# Shaping a nanobody against a methyltransferase DNA-binding domain

Target sequence: MTTGDHSPFTAQVLAVLRSIPRGRVLSYGDVAALSGSPRAARQVVRILSTMSTRYNLPWHRVIGKDGAIRLPRGGGYEEQEAELRSEGVEVAEGKVDLVRFRADMEEVQIRSQGIQNR

Starting nanobody sequence: QVQLVESGGGLVQTGDSLRLSCAASGRTISDYNIGWFRQAPGKERELVAAIIILINKPYYADFAKGRFTISRDNAKNMLYLRMSSLKPEDTAVYYCAASRDKFNVLSPEGYDYWGQGTQVTVSS

This is the structural model for those sequences.
């Protein structure tokens, strides 16, 4: 997939998001770091909030750094919980155990470089 | 950034309907979570309704369910709130608000951009 209509950072975020395996999660900060700007977690949130539907992004695979679902009840929490559970990810009281479910960041990085087909 | 201007407020009677409008400029509202809040004298600002773009669904406060409808027209860059069966308790300043990089979109703290408000007064 080409991303020539997006900034370099946005293009990397899209590639990283698409590289998170089914049944695994990353934090917003993890995605920002893999995309070349480790301080840009707010920009990752904006991309997920505004582009997920249009680009069919796996937004449910991105959570808080403590494993918490950050979306409020009635505002996406139930949808994220359901999507995670459908992939075999356990969610207990709004949290995911990162020891068990965090994606391998090196593997995601390698996959994302392959998606960034220059 | 995005600028928001509300209109359509006024004095109405109990049972009336009223449509509020919010004209956005500077940015398209399709990139934002956008919603309506209200503040009655002596009370805190509270959510009325919001469009949550991530899940493509509206959210309504309990008092608004069944009486109020939020909608938007992306082509005109407009947000609307149709209020029916108005009650004196709905008397408040109504604000349009927008956010795109925060999670807490069901409370005022989740919104960065605010209009100046439009007064709705519902007489008994």

The target is a bacterial protein containing a methylated-DNA-[protein]-cysteine S-methyltransferase DNA-binding domain, and the binder is a 124-residue nanobody (VHH). Numbering runs sequentially along each chain, without an antibody scheme. All structures and binding effects here are computed predictions, and none is an experimental measurement.

The site on the target combines helical residues, including Y28, the stretch around R46 and T50, W59 and E79, with a loop from R70 to G76 that ends in three glycines. The nanobody meets it with CDR2 (positions 52 to 55, 57 and 59) and CDR3 (between positions 100 and 106). Each design is made from, and compared with, the current lead, the best design so far.

## The helical face and the tip of CDR2

Design 1 changes R to D at position 100, and predicted affinity stays about level. The binder's R100 rests against target R46 and T50, putting two positive charges close together. Aspartate removes that pairing and still touches R46, while the binder's D101 gains packing on target R42. However, D100 loses T50 and forms no salt bridge, so gains and losses may cancel. The starting nanobody remains the current lead.

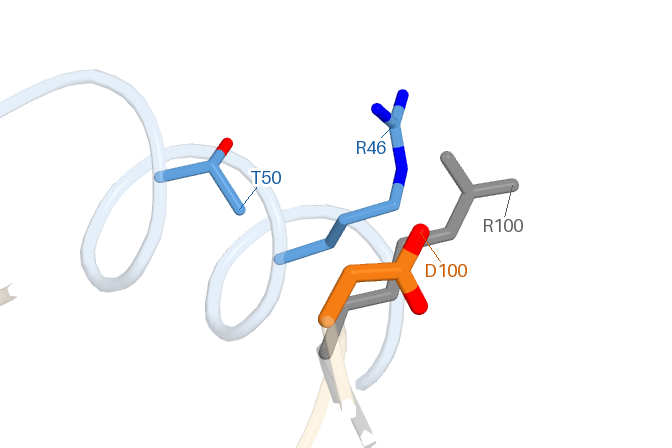
R to D at position 100 beside target R46 and T50, with the old side chain gray, the new one orange and target residues blue. Only one of the repeated predictions is pictured each time, with dashes for its possible hydrogen bonds; the text follows the consensus of the predictions, so the two can differ.

If L to Y at position 54 and R to D at position 100 are engineered together, as in design 2, the target is predicted to find a looser partner. D100 now makes a salt bridge with target R46. Tyrosine keeps leucine's contact with target L71, but exchanges W59 for S49 and a hydrogen bond to the G75 backbone. Elsewhere, binder N33 gains a hydrogen bond to target S49, and binder I55 loses target E79. Since D100 alone is neutral, tyrosine is the likely liability: new polar contacts apparently do not repay the lost packing.

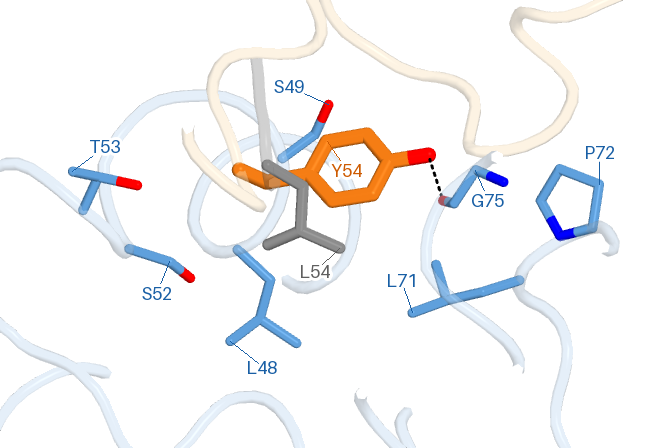
L to Y at position 54, with target residues including S49, L71 and G75.

Introducing I to L at position 53, in design 3, increases predicted affinity. Isoleucine lies against target S49 and T50, whereas leucine touches only T50, so the contacts do not explain the gain. Moving the side chain's branch one carbon away from the backbone may let CDR2 settle more comfortably. This design becomes the current lead, and L53 is carried forward.

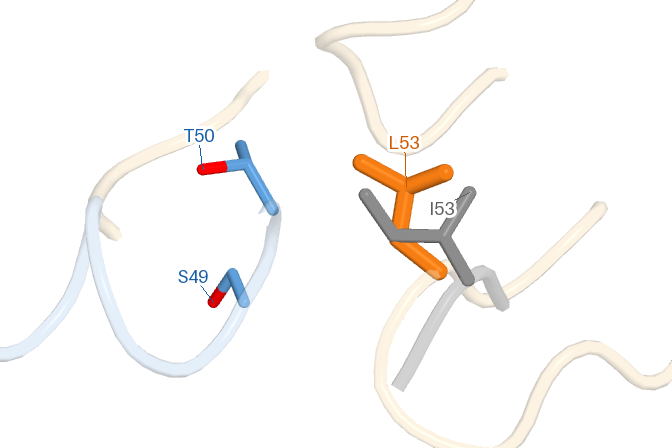
I to L at position 53, next to target S49 and T50.

Design 4 pairs L to V at position 53 with L to S at position 54, and predicted affinity falls steeply. In the current lead, these leucines cover target T50, W59 and L71. The variant cannot be placed reliably on the target, so its contacts are unknown. Both side chains shrink and serine is polar, which plausibly leaves a hydrophobic patch uncovered, but their effects cannot be separated.

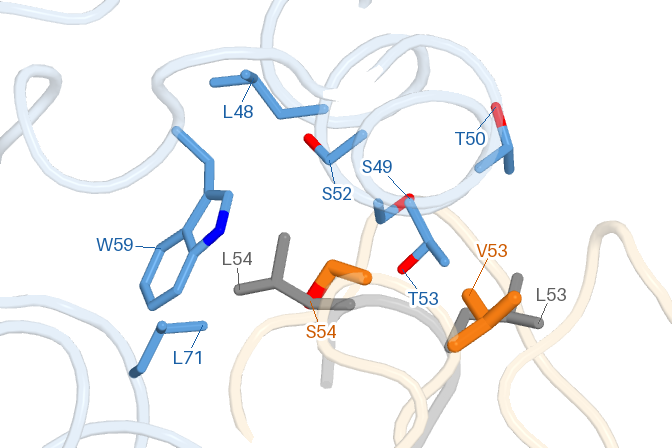
L to V at position 53 and L to S at position 54, near target T50, W59 and L71.

## Along the glycine-rich loop

If L to E at position 106 is built into the binder, as in design 5, the target is expected to find a far looser partner. Leucine sits on target P72 and G74, and no dependable bound arrangement emerges with glutamate. Proline and glycine offer no countercharge, so a carboxylate here would probably give up water for little return.

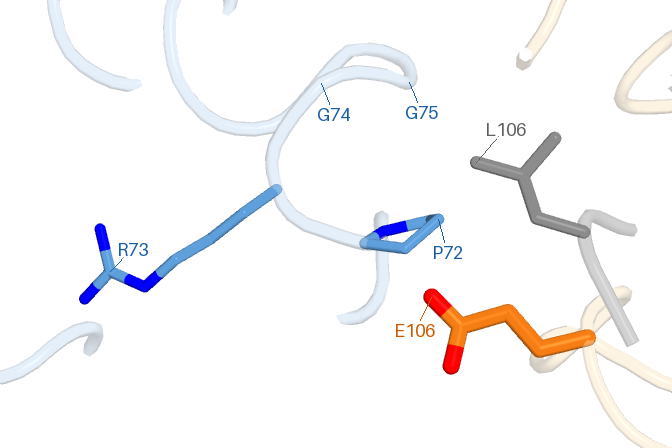
L to E at position 106, against the target loop from P72 to G75.

Introducing I to N at position 55, in design 6, greatly decreases modelled affinity. Isoleucine contacts target G75 and E79, while the asparagine variant's placement is uncertain. The two side chains are similar in size, which suggests that nonpolar character matters here, even beside a charged target residue.

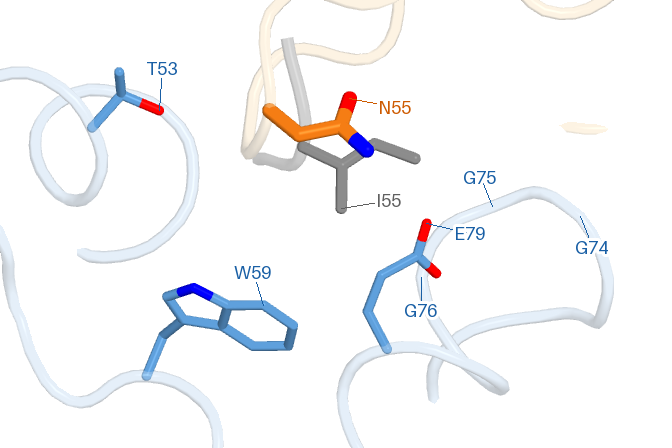
I to N at position 55, with the variant laid onto the earlier design's pose near target W59, G75 and E79.

Design 7 combines L to I at position 53 with I to L at position 55, and predicted affinity goes down. Binder I53 keeps target T50 and adds a backbone hydrogen bond to target T53. Binder L55 keeps target G75 and E79 and adds G76. More contacts, then, need not mean a better design. Undoing the favorable substitution of design 3 could account for the decline, leaving the effect of L55 unresolved.

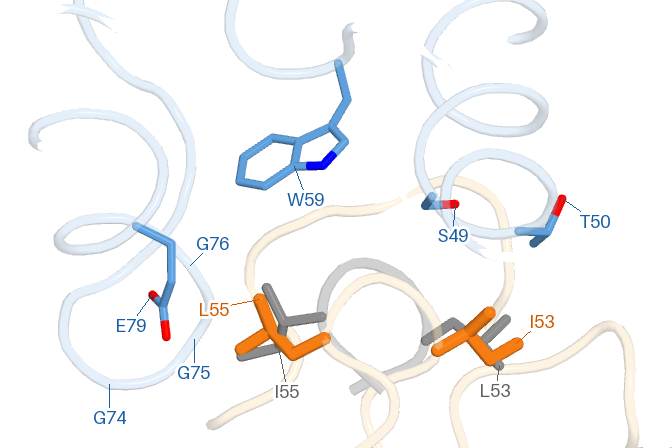
L to I at position 53 and I to L at position 55, with target T50, G75, G76 and E79.

## The target's arginines and the surfaces around them

If L to T at position 53 and R to P at position 100 are engineered in, as in design 8, the predicted result is a much looser partner. Binder L53 touches target T50 and binder R100 touches target R46, but the variant yields no trustworthy complex for comparison. Threonine adds polarity and branches next to the backbone, while proline restricts the shape of CDR3. Either could be responsible.

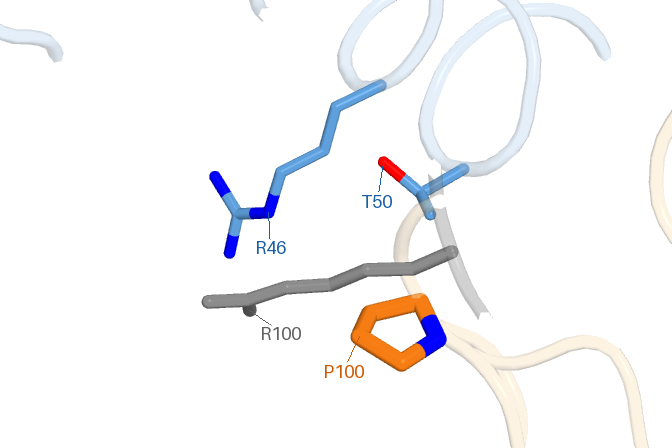
R to P at position 100, beside target R46 and T50.

Introducing D to M at position 101 and L to A at position 106, in design 9, sharply lowers computed affinity. In the current lead, D101 lies against target R42 and R46 and forms a salt bridge with R42, while L106 covers target P72 and G74. The new contacts cannot be assigned with confidence. Methionine cannot make the salt bridge and alanine has little reach, so both may contribute.

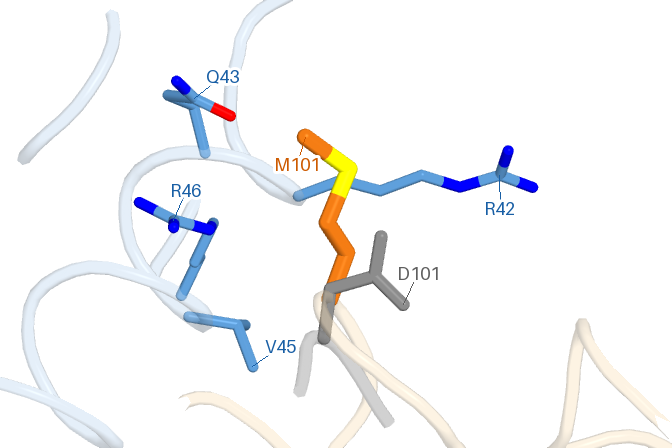
D to M at position 101, among target R42, Q43, V45 and R46.

Design 10 carries I to Y at position 52 and R to D at position 100, and predicted affinity drops a long way. D100 replaces the like-charge pairing at target R46 with a salt bridge, and tyrosine touches target G75 just as isoleucine does. These contacts do not account for the loss. Given design 1, suspicion falls on the tyrosine, whose ring may be too bulky beside the target loop.

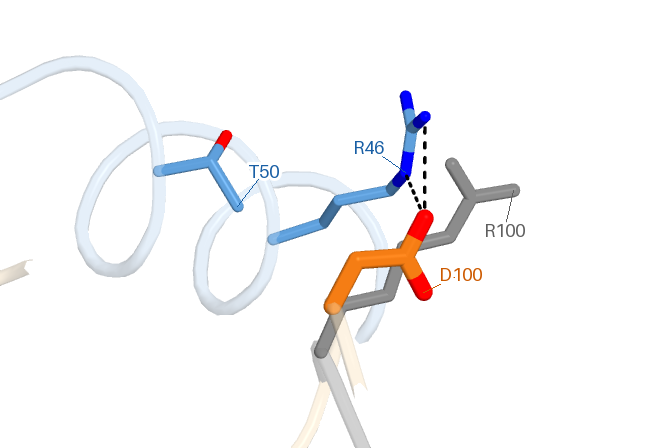
R to D at position 100, with target R46 and T50.

If the binder receives L to R at position 53 and D to P at position 101, as in design 11, the target is predicted to hold it far more loosely. The original residues supply packing on target T50 and the salt bridge to target R42, and their replacements have no reliable position. The pair makes the binder more positive near an arginine-bearing surface, and proline may also distort CDR3.

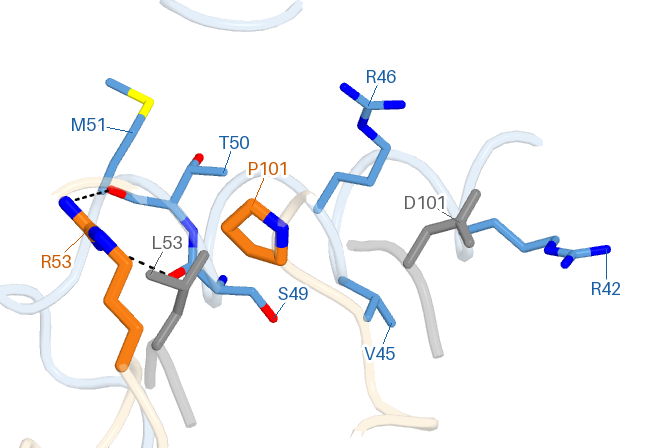
L to R at position 53 and D to P at position 101, near target R42, R46 and T50.

## Where CDR2 and CDR3 span helices and loop

Introducing L to W at position 53 and L to I at position 106, in design 12, strongly decreases predicted affinity. The leucines contact target T50 on one side and P72 and G74 on the other, and how the variant would sit is unclear. Tryptophan may crowd the helix, but isoleucine also changes shape and cannot be assumed harmless.

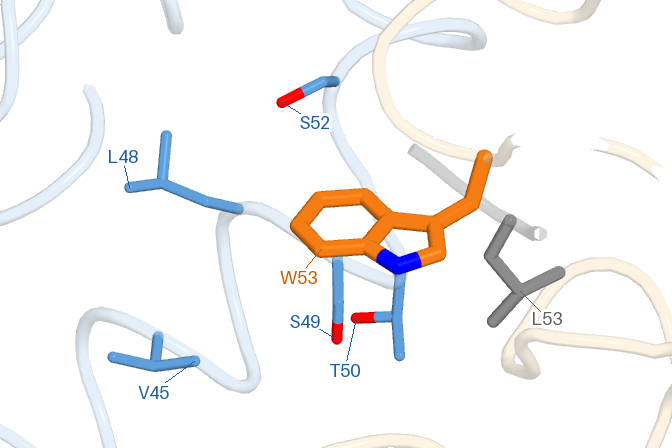
L to W at position 53, with target residues including S49, T50 and S52.

Design 13 makes the single substitution L to Y at position 54, and predicted affinity is far lower. As in design 2, tyrosine retains target L71, reaches S49 and hydrogen bonds to the G75 backbone, but gives up target W59. This time the cost belongs to tyrosine alone. Leucine's fit against W59 and L71 seems worth more than the added hydrogen bond.

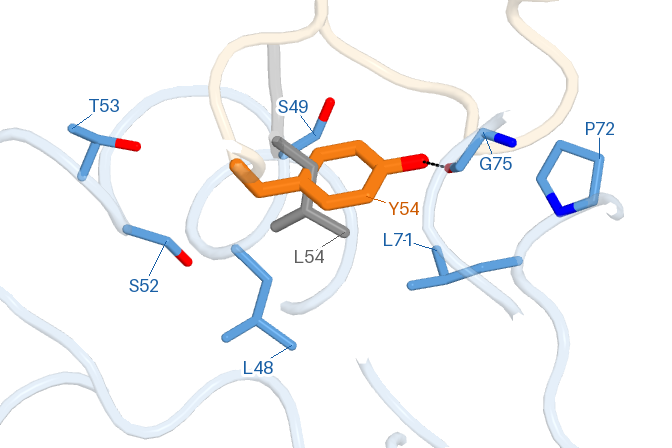
L to Y at position 54, among target S49, T53, L71 and G75.

If R to D at position 100 and K to M at position 102 are engineered in, as in design 14, the target is predicted to find a tighter partner. Beforehand, binder R100 and K102 sit near the like charges of target R46 and R42. Now D100 forms a salt bridge with R46 and a backbone hydrogen bond to target S49, while M102 nestles among target Y28, V45, L48, S49 and L71. Binder D101 trades its R42 salt bridge for a backbone hydrogen bond to S49.

Flexible, nonpolar methionine appears well suited to this largely hydrophobic pocket. The neutral result for D100 in design 1 points toward M102, but methionine is not tested alone and the two may cooperate. Both are carried forward in the new current lead.

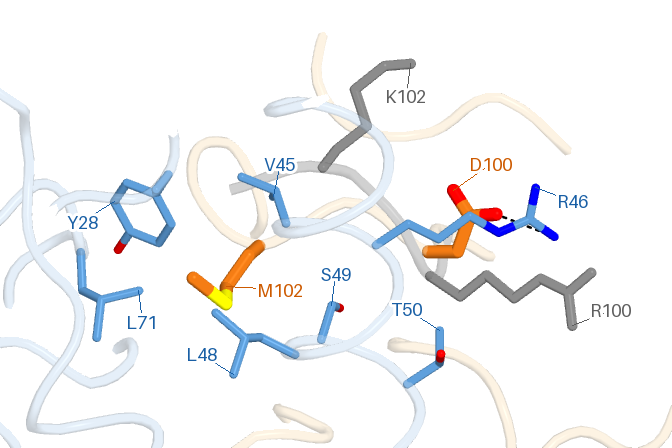
R to D at position 100 and K to M at position 102, with the old binder laid onto the new pose near target Y28, V45, R46, L48, S49 and L71.

Introducing I to V at position 55 and Y to L at position 59, in design 15, greatly reduces expected affinity. In the current lead, I55 reaches target W59, G76 and E79, whereas the shorter valine keeps only E79. Binder L59 still touches target G74, as the tyrosine does, and binder D101 loses its backbone hydrogen bond to target S49. Lost packing at position 55 is a plausible cause, although position 59 may share the blame.

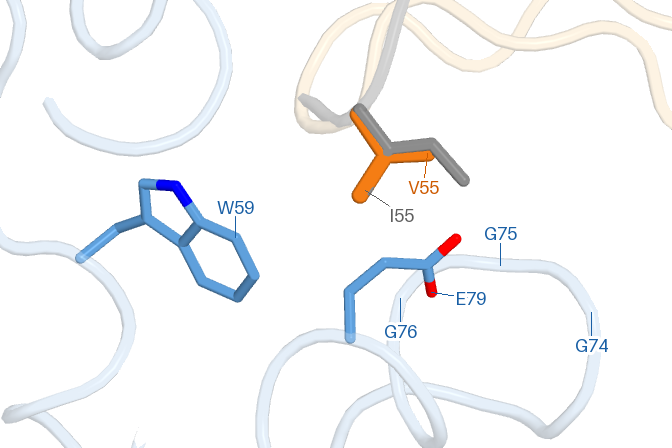
I to V at position 55, with target residues including W59, G76 and E79.

## The interface as a whole

Design 14 is the best overall, carrying I to L at position 53, R to D at position 100 and K to M at position 102. It is predicted to be far better than the starting nanobody, and its interface is modelled with confidence.

Final nanobody sequence: QVQLVESGGGLVQTGDSLRLSCAASGRTISDYNIGWFRQAPGKERELVAAIILLINKPYYADFAKGRFTISRDNAKNMLYLRMSSLKPEDTAVYYCAASDDMFNVLSPEGYDYWGQGTQVTVSS

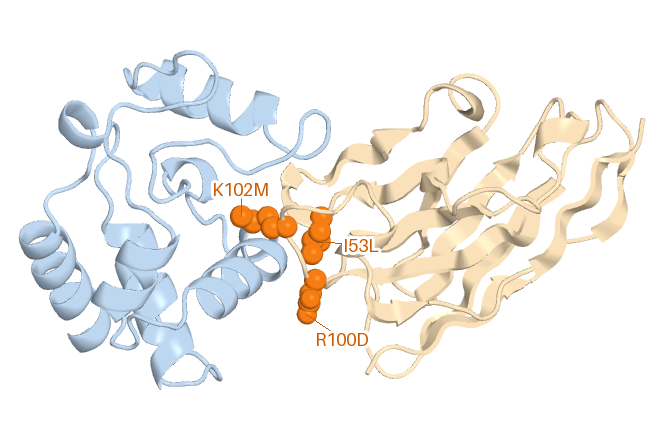
The final complex, with the target pale blue, the binder pale orange and side chains that differ from the start as orange spheres.

The predictions favor closely fitted nonpolar side chains. In CDR2, that means leucine at 53 along the helix, leucine at 54 against target W59 and L71, and isoleucine at 52 and 55 beside the glycine-rich loop. In CDR3, the favored design places M102 and F103 against target Y28, V45 and L71, and L106 over target P72 and G74. Complementary charges accompany this packing, with binder D100 facing target R46 and binder K57 facing target E79. K57 and F103 are never varied, so their roles rest on modelled contacts alone.

The clearest things to avoid are tyrosine at 54, polar asparagine at 55 and charged glutamate at 106. Paired substitutions also argue, less directly, against large aromatic rings at 52 and 53, proline at 100 and 101, and shortening the hydrophobic side chains. Against this target, the predictions favor keeping the nonpolar fit intact over adding a hydrogen bond or salt bridge at its expense.